# Fitting a helical minibinder to a DnaJ domain

The starting design is a 78-residue minibinder that lays two helices against a DnaJ domain-containing protein from Chloroflexota.

Target sequence: MQTYNAVLLPYYRILDVDITANFDDIKKKYRELARLYHPDLNKSRHATELMQSINEAYRKIAAHFGG

Starting binder: SEEKEEKIDAINREYNKKIGAVIKAFDEFEEEYEKDVKENGADPEEKKEYEEEEDKADQELNRLFKEQKAKLAEVEAQ

Predicted structure:
Amino acid sequence: MQTYNAVLLPYYRILDVDITANFDDIKKKYRELARLYHPDLNKSRHATELMQSINEAYRKIAAHFGG
Amino acid sequence: SEEKEEKIDAINREYNKKIGAVIKAFDEFEEEYEKDVKENGADPEEKKEYEEEEDKADQELNRLFKEQKAKLAEVEAQ
Repeated sequence: MQTYNAVLLPYYRILDVDITANFDDIKKKYRELARLYHPDLNKSRHATELMQSINEAYRKIAAHFGG
Repeated sequence: SEEKEEKIDAINREYNKKIGAVIKAFDEFEEEYEKDVKENGADPEEKKEYEEEEDKADQELNRLFKEQKAKLAEVEAQ
């Protein structure tokens, strides 16, 4: 039984990408979000936590794609 | 503990800055590439160079992720 999409679904949702998105699109979306929450633009604790969330989501997805 | 949480927060802020810098540098490179493609059309050599630069950025991001994870694990073990 293949369950890897279900395990990754929360991370896809954090990055606001469809589960069918290719990895190139996921990378571009991650970079877009990282620009929005970068500490140079937003120094709040909330932005730091959001940046951590998108970094973890991307890391998990990238590991799945061999990264 | 409060001291451990402060160390974790500091590590996360440090790495958010480093990761953001990698992304910013690549975004500037990508912007120049996209402008060139729009003005002059796709060039296979330039596309290959773009892909190599993207791969370098991805490798640096992965290195930073691993470094951050190791430092956080070190704090958790204290």

All structures and binding outcomes here are computed predictions, not measurements.

On binder helix 1, D9 forms a salt bridge with target R45, N16 rests against target P39 and M51, and I23 meets target Y30 and R31. Binder D27 and E30 pair with target R31, and D27 also reaches target R35. On helix 2, E54 and D58 pair with target K27, while F65 lies against target N55, Y58 and R59.

Each trial makes replacements in the parent, the best binder so far.

## Opposite ends of the interface

Problem: For binding, is E30→N/F65→W an improvement or a regression?

Solution: A predicted regression. The replacements remove the charge that pairs with target R31 and enlarge the ring beside target Y58. The variant cannot be placed reliably, so its new contacts are unknown.

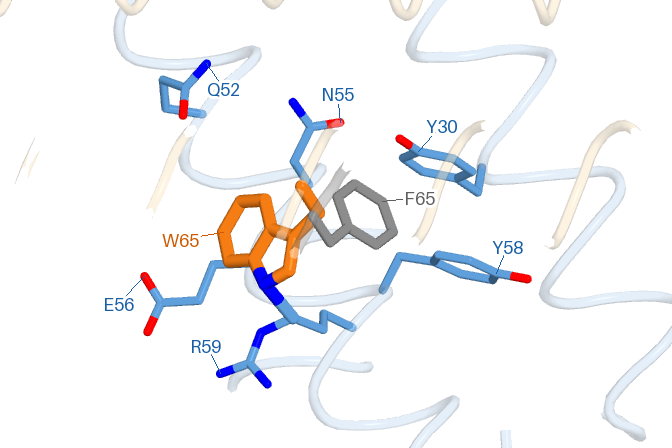
F65→W, with the old side chain gray, the new one orange, and target residues including N55, Y58 and R59 blue. Each close-up shows one of several predicted models, with close polar atoms joined by dashes; the text goes by what most predictions agree on, which may be fewer bonds.

Problem: Does N16→D/K69→H make a weaker binder?

Solution: Yes, it is predicted to be weaker, and no dependable pose emerges. Placing a charge against target P39 and M51 may cost more than is gained by removing a lysine near the positive target R59.

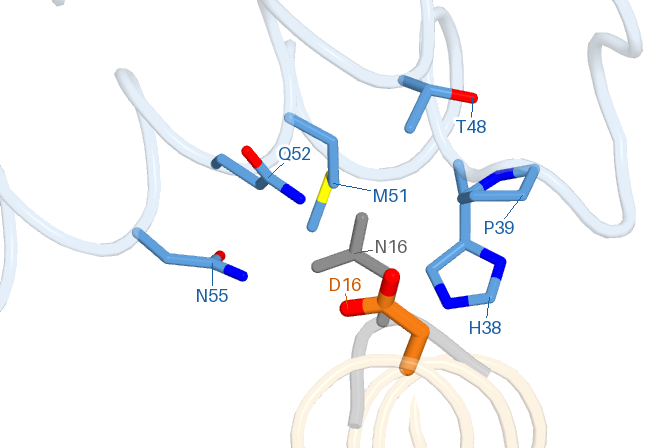
N16→D near target P39, M51 and Q52.

## Helix 1 and the target's arginines

Problem: Does D27→L help or hurt?

Solution: It helps predicted binding, and the variant becomes the parent. Leucine gives up the salt bridges to target R31 and R35 but still leans on R35, whose hydrocarbon stem may suit a nonpolar neighbor. Meanwhile, binder E54 and D58 gain contacts with target R31, and binder K69 no longer sits close to target R59.

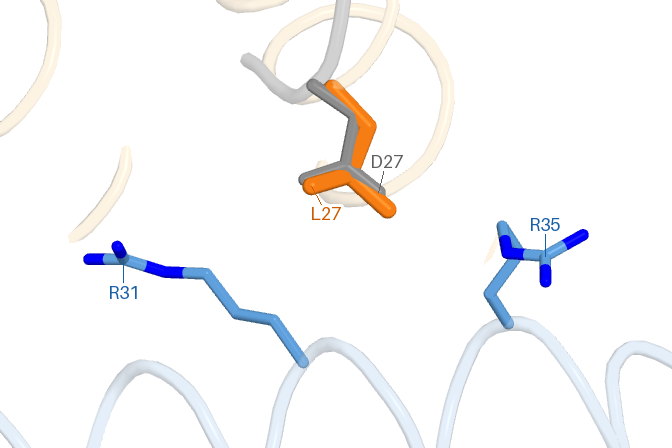
D27→L beside target R31 and R35.

Problem: Does D9→L/L27→M improve binding?

Solution: Yes, in the model, and both replacements carry forward. Binder D9 has no stable partner in this parent, whereas leucine settles against target R45 and T48. Methionine reaches target R31 as well as R35. Either gain in packing could be responsible.

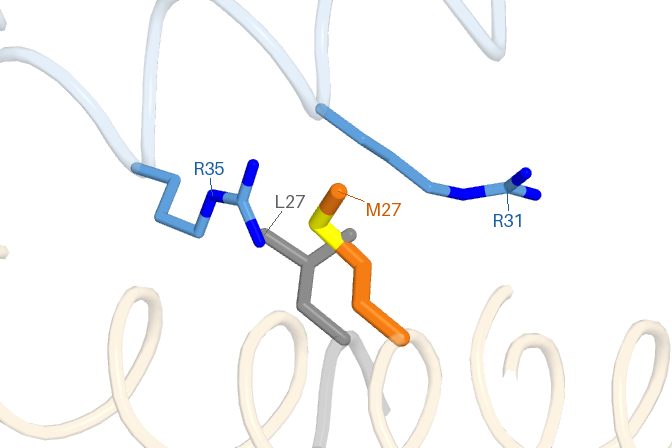
L27→M beside target R31 and R35.

Problem: Suppose R13→P is introduced. Is binding predicted to drop?

Solution: Yes, it is. Binder R13 donates a hydrogen bond to the backbone of target K43, in a loop. Proline only grazes target T48, which binder L9 stops touching. The missing bond and proline's tendency to disrupt helices probably both matter.

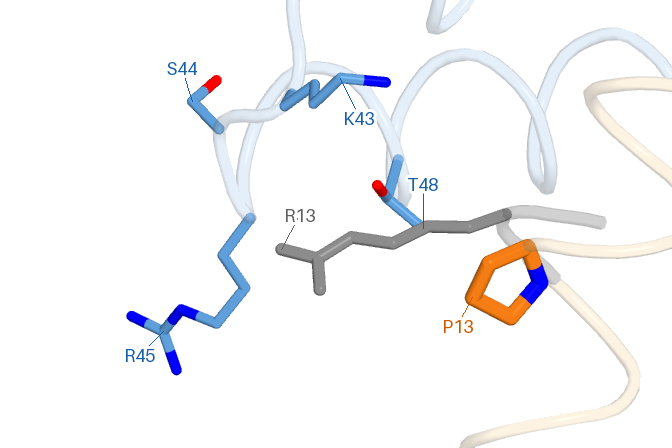
R13→P near target K43, R45 and T48.

Problem: Does R13→Q/E54→D give the target a stronger partner?

Solution: No, a weaker one is predicted. Glutamine trades the bond to target K43 for contact with target T48. The shorter aspartate keeps the salt bridges to target K27 and R31 but no longer lies along R31.

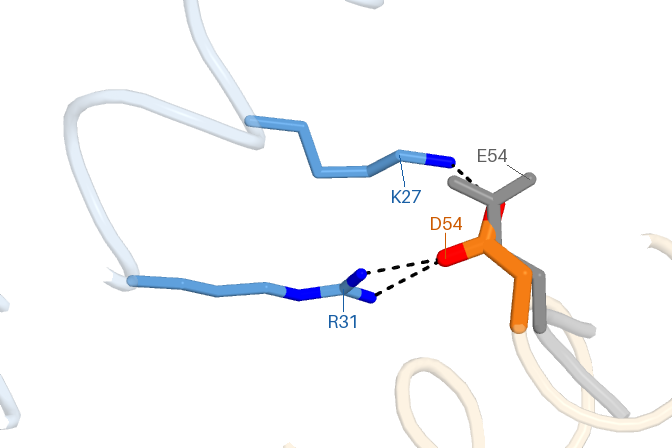
E54→D beside target K27 and R31.

## Around target Y30 and R31

Problem: Is I23→A/K24→S/A57→F a step forward or back?

Solution: Forward, by prediction, making this the new parent. Alanine keeps contact with target R31 but leaves target Y30, which binder L61 now touches. Serine meets target R35, phenylalanine meets target R31, and binder E30 and E34 gain salt bridges. Shifting bulk from helix 1 to helix 2 may improve the fit, though no replacement is tested alone.

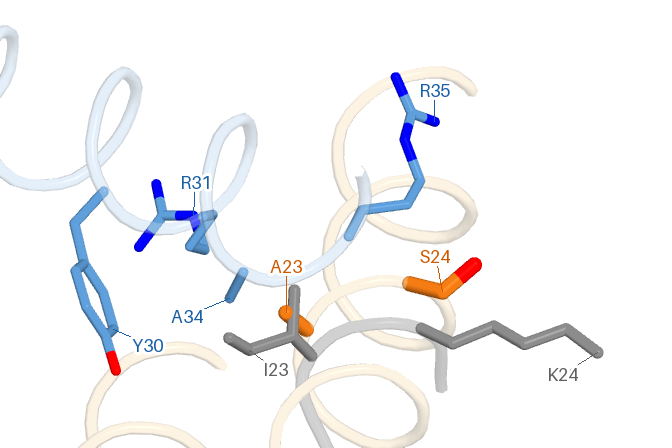
I23→A/K24→S facing target Y30, R31, A34 and R35.

Problem: Might R13→N/E31→L/L61→K weaken binding?

Solution: Yes, predicted binding is far weaker, with no trustworthy pose. Asparagine is probably too short to reach target K43, and lysine brings charge to where leucine lies against target Y30 and Y58. Binder E31 only brushes target R35 in the parent.

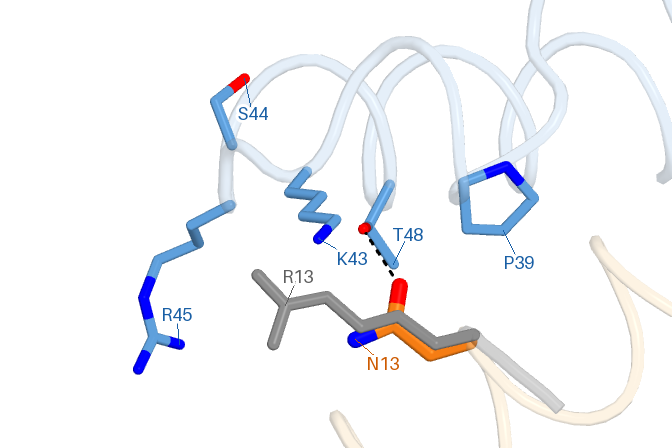
R13→N near target P39, K43 and T48.

Problem: Is E30→W/E54→W a help or a hindrance?

Solution: A severe hindrance to modelled binding. Both glutamates pair with target R31, and binder E54 also with target K27. The variant has no reliable placement, plausibly because bulky, neutral rings replace complementary charges.

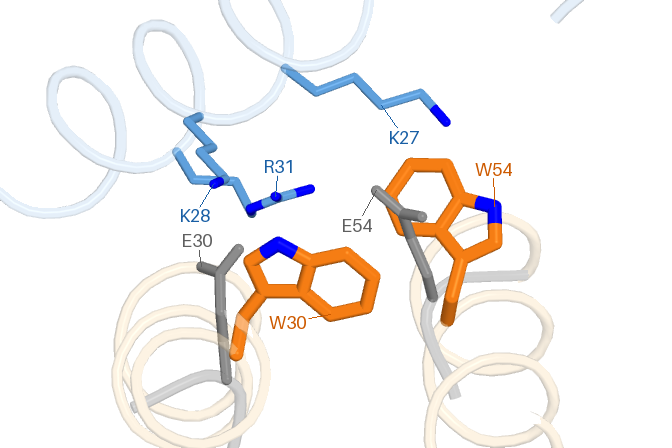
E30→W/E54→W laid onto the parent's pose, with target K27, K28 and R31.

Problem: Does M27→Q/L61→V strengthen binding?

Solution: No, it is predicted to weaken it. Methionine spans target R31, E32 and R35, while glutamine keeps only R35. Valine loses target Y58 and scarcely reaches target Y30. Reduced packing at both sites is the likely cost.

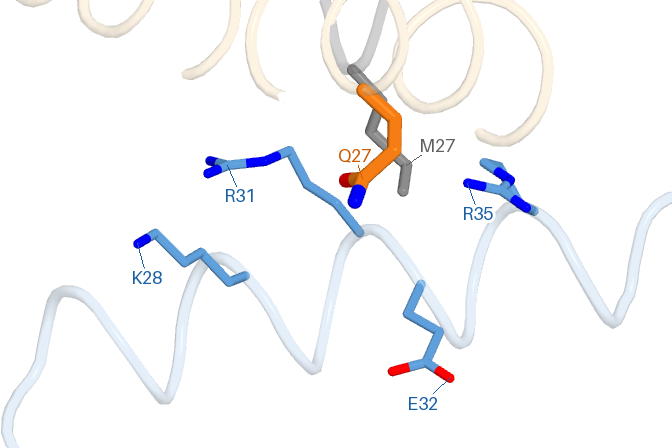
M27→Q beside target R31, E32 and R35.

Problem: With K17→R/M27→L/E28→D/E54→D, is binding expected to fall?

Solution: No, it is expected to rise, and all four replacements are kept. Arginine still touches target H38 and P39, and leucine matches methionine's contacts. Binder D28 just reaches target R35. Binder D54 retains the salt bridges while escaping the nearby negative charge of target D24. That relief may help, but the same replacement was part of an earlier setback, so credit is uncertain.

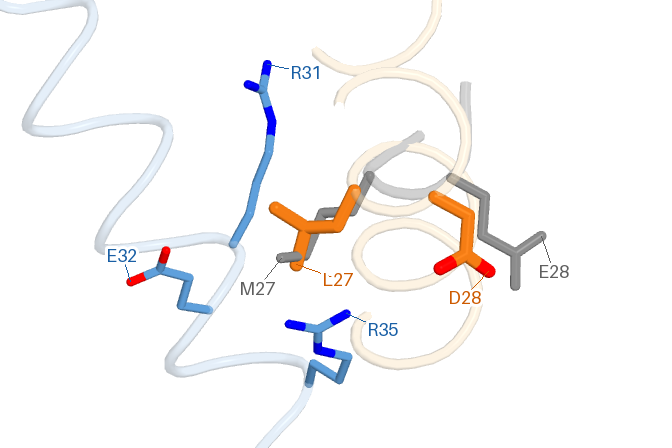
M27→L/E28→D near target R31, E32 and R35.

## From target Y58 back to R31

Problem: Would N62→F/F65→M make a stronger partner than the parent?

Solution: No, the prediction is a weaker one. The new ring reaches target Y58 and R59, but methionine at binder position 65 loses them, keeping only target N55. Binder D58 also switches its salt bridge from target K27 to R31. The relocated ring apparently does not compensate.

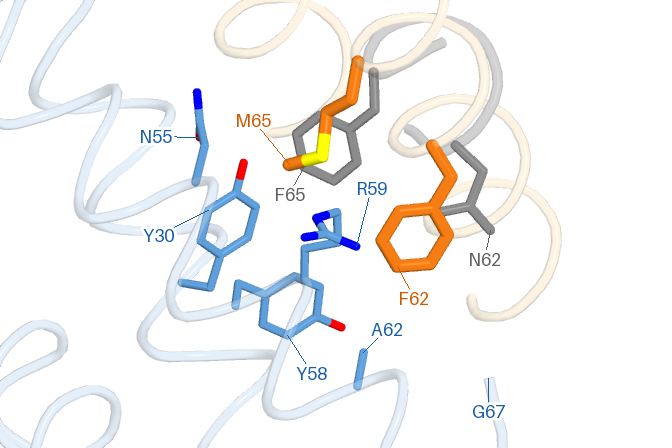
N62→F/F65→M near target N55, Y58 and R59.

Problem: Is I19→L/L27→Y/E30→R/N62→Y an improvement or a regression?

Solution: A large predicted regression, without a credible pose. Tyrosine may crowd leucine's place against target R31, E32 and R35, and arginine may repel target K28. Binder I19 and N62 make only light contacts in the parent, but cannot be excluded as causes.

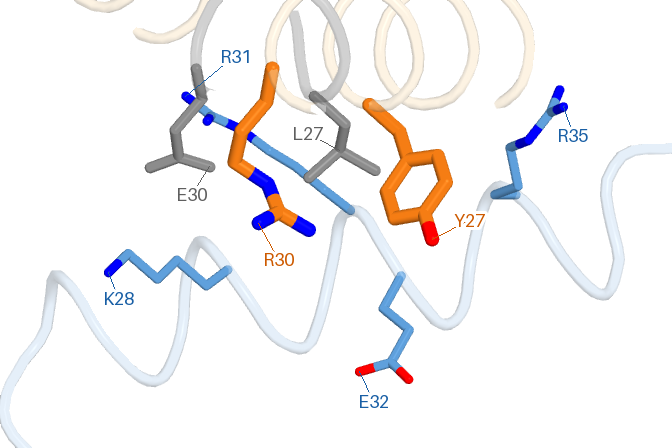
L27→Y/E30→R near target K28, R31, E32 and R35.

Problem: Does A23→L/L27→I/E30→Q/Y50→F loosen the binder's hold?

Solution: Yes, greatly, according to the model, which leaves the pose unresolved. In the parent, binder A23 and L27 rest on target R31, which binder Y50 skims, and binder E30 touches target K28. Crowding around target R31 is one possible explanation.

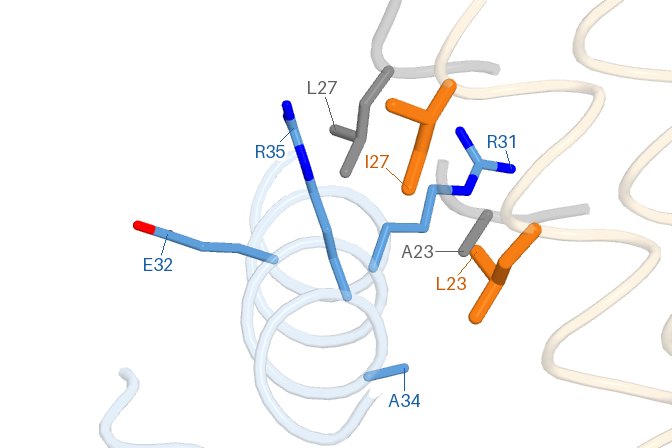
A23→L/L27→I facing target R31, E32, A34 and R35.

Problem: Does A23→V alone help or hurt?

Solution: It hurts predicted binding badly. Valine adds contact with target A34 and R35, yet binder R17, S24 and L27 lose target H38, R35 and E32, respectively. A larger, branched side chain seems to prop the surfaces apart.

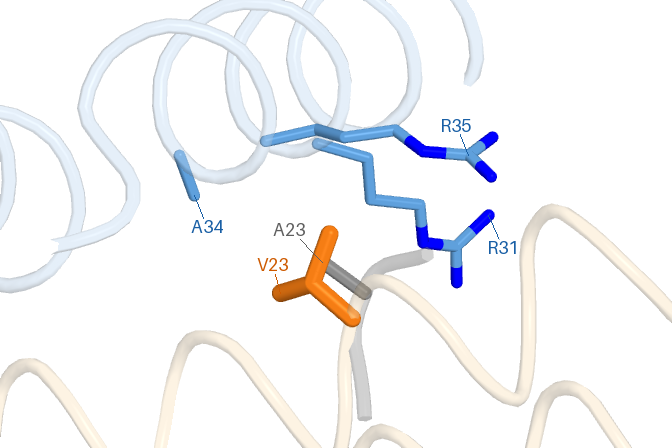
A23→V facing target R31, A34 and R35.

## The rim and helix 2

Problem: Does Y50→W improve binding?

Solution: No, it is predicted to be roughly neutral, so the parent stays. Tyrosine hardly reaches target R31 and tryptophan finds no lasting contact, suggesting a peripheral position.

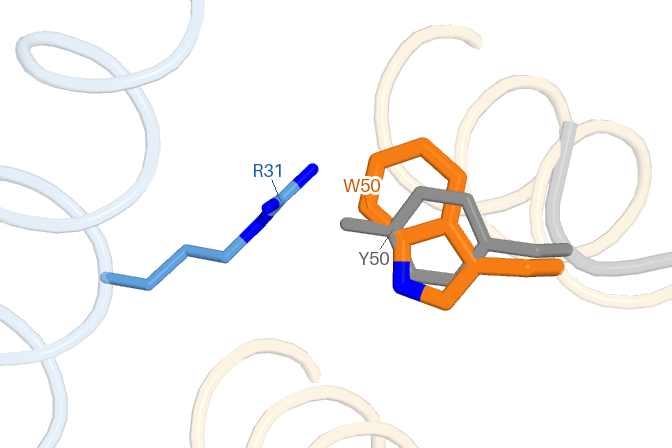
Y50→W with target R31.

Problem: Assume A21→D/K69→D is introduced. Does predicted binding drop?

Solution: No, it is predicted to rise, and this variant becomes the parent. Binder D21 turns a glancing contact with target H38 into a hydrogen bond. Binder D69 forms a salt bridge with target R59, where lysine has no steady partner. Either could supply the gain.

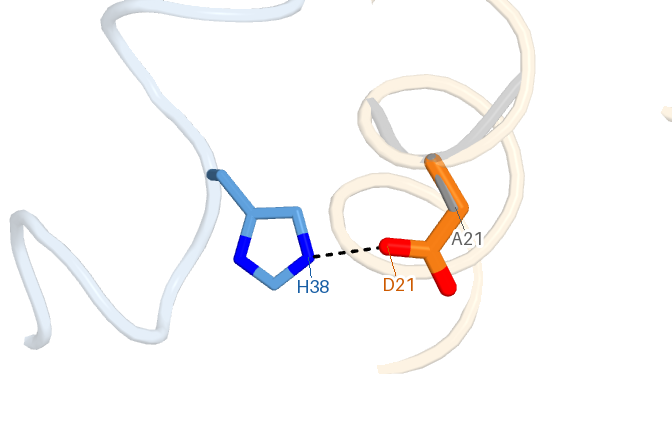
A21→D beside target H38.

Problem: Does E31→D/F57→W/F65→L offer the target a stronger partner?

Solution: No, an equivalent one by prediction, and the parent is retained. Tryptophan extends from target R31 to K27 and Y30, leucine loses target Y58, and aspartate faintly touches target K28. Gains and losses may cancel.

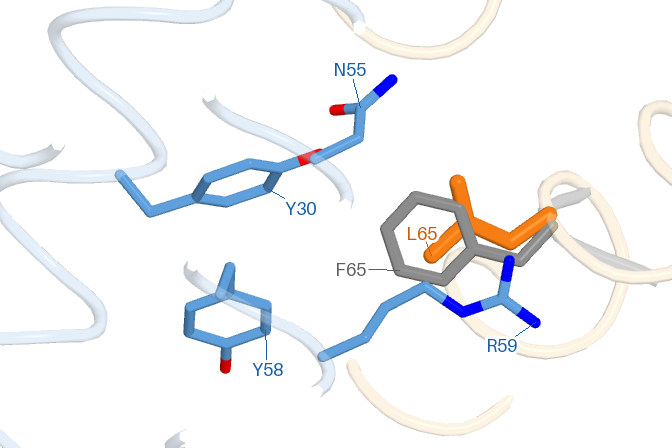
F65→L near target Y30, N55, Y58 and R59.

## What this target wants

The best design overall is the A21→D/K69→D variant, which has a confidently modelled interface and is predicted to bind far better than the start. Altogether it carries D9→L/K17→R/A21→D/I23→A/K24→S/D27→L/E28→D/E54→D/A57→F/K69→D.

Final binder: SEEKEEKILAINREYNRKIGDVASAFLDFEEEYEKDVKENGADPEEKKEYEEEDDKFDQELNRLFKEQDAKLAEVEAQ

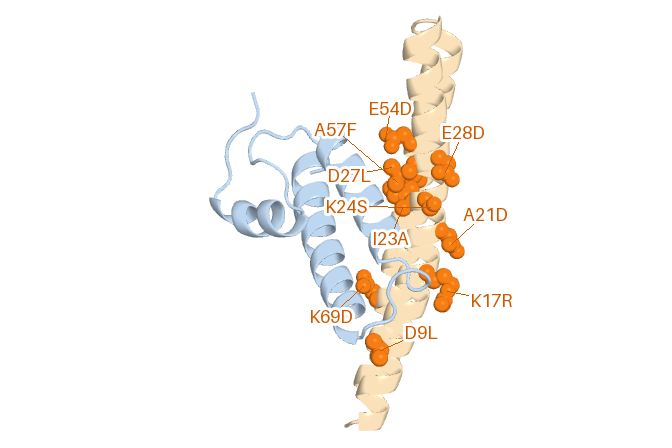
The final complex, with the target pale blue, the binder pale orange, and side chains that differ from the start as orange spheres.

The predictions favor close packing around target R31 and R35, with a small alanine at binder position 23 and a nonpolar leucine or methionine at 27. They also favor arginine at binder position 13, long enough to bond to the backbone of target K43. Each of these positions has evidence from a lone replacement.

Grouped replacements suggest the rest. The predictions favor hydrophobic side chains at binder position 9 against target R45 and T48, at 57 against target R31, and at 61 and 65 around target Y58. They favor acids at binder position 21 for target H38, at 54 for target K27 and R31, and at 69 for target R59.

In the binder, they argue against proline at 13 and extra bulk at 23 and, less directly, against giving up the acids at 30 and 54 or shrinking or charging L61.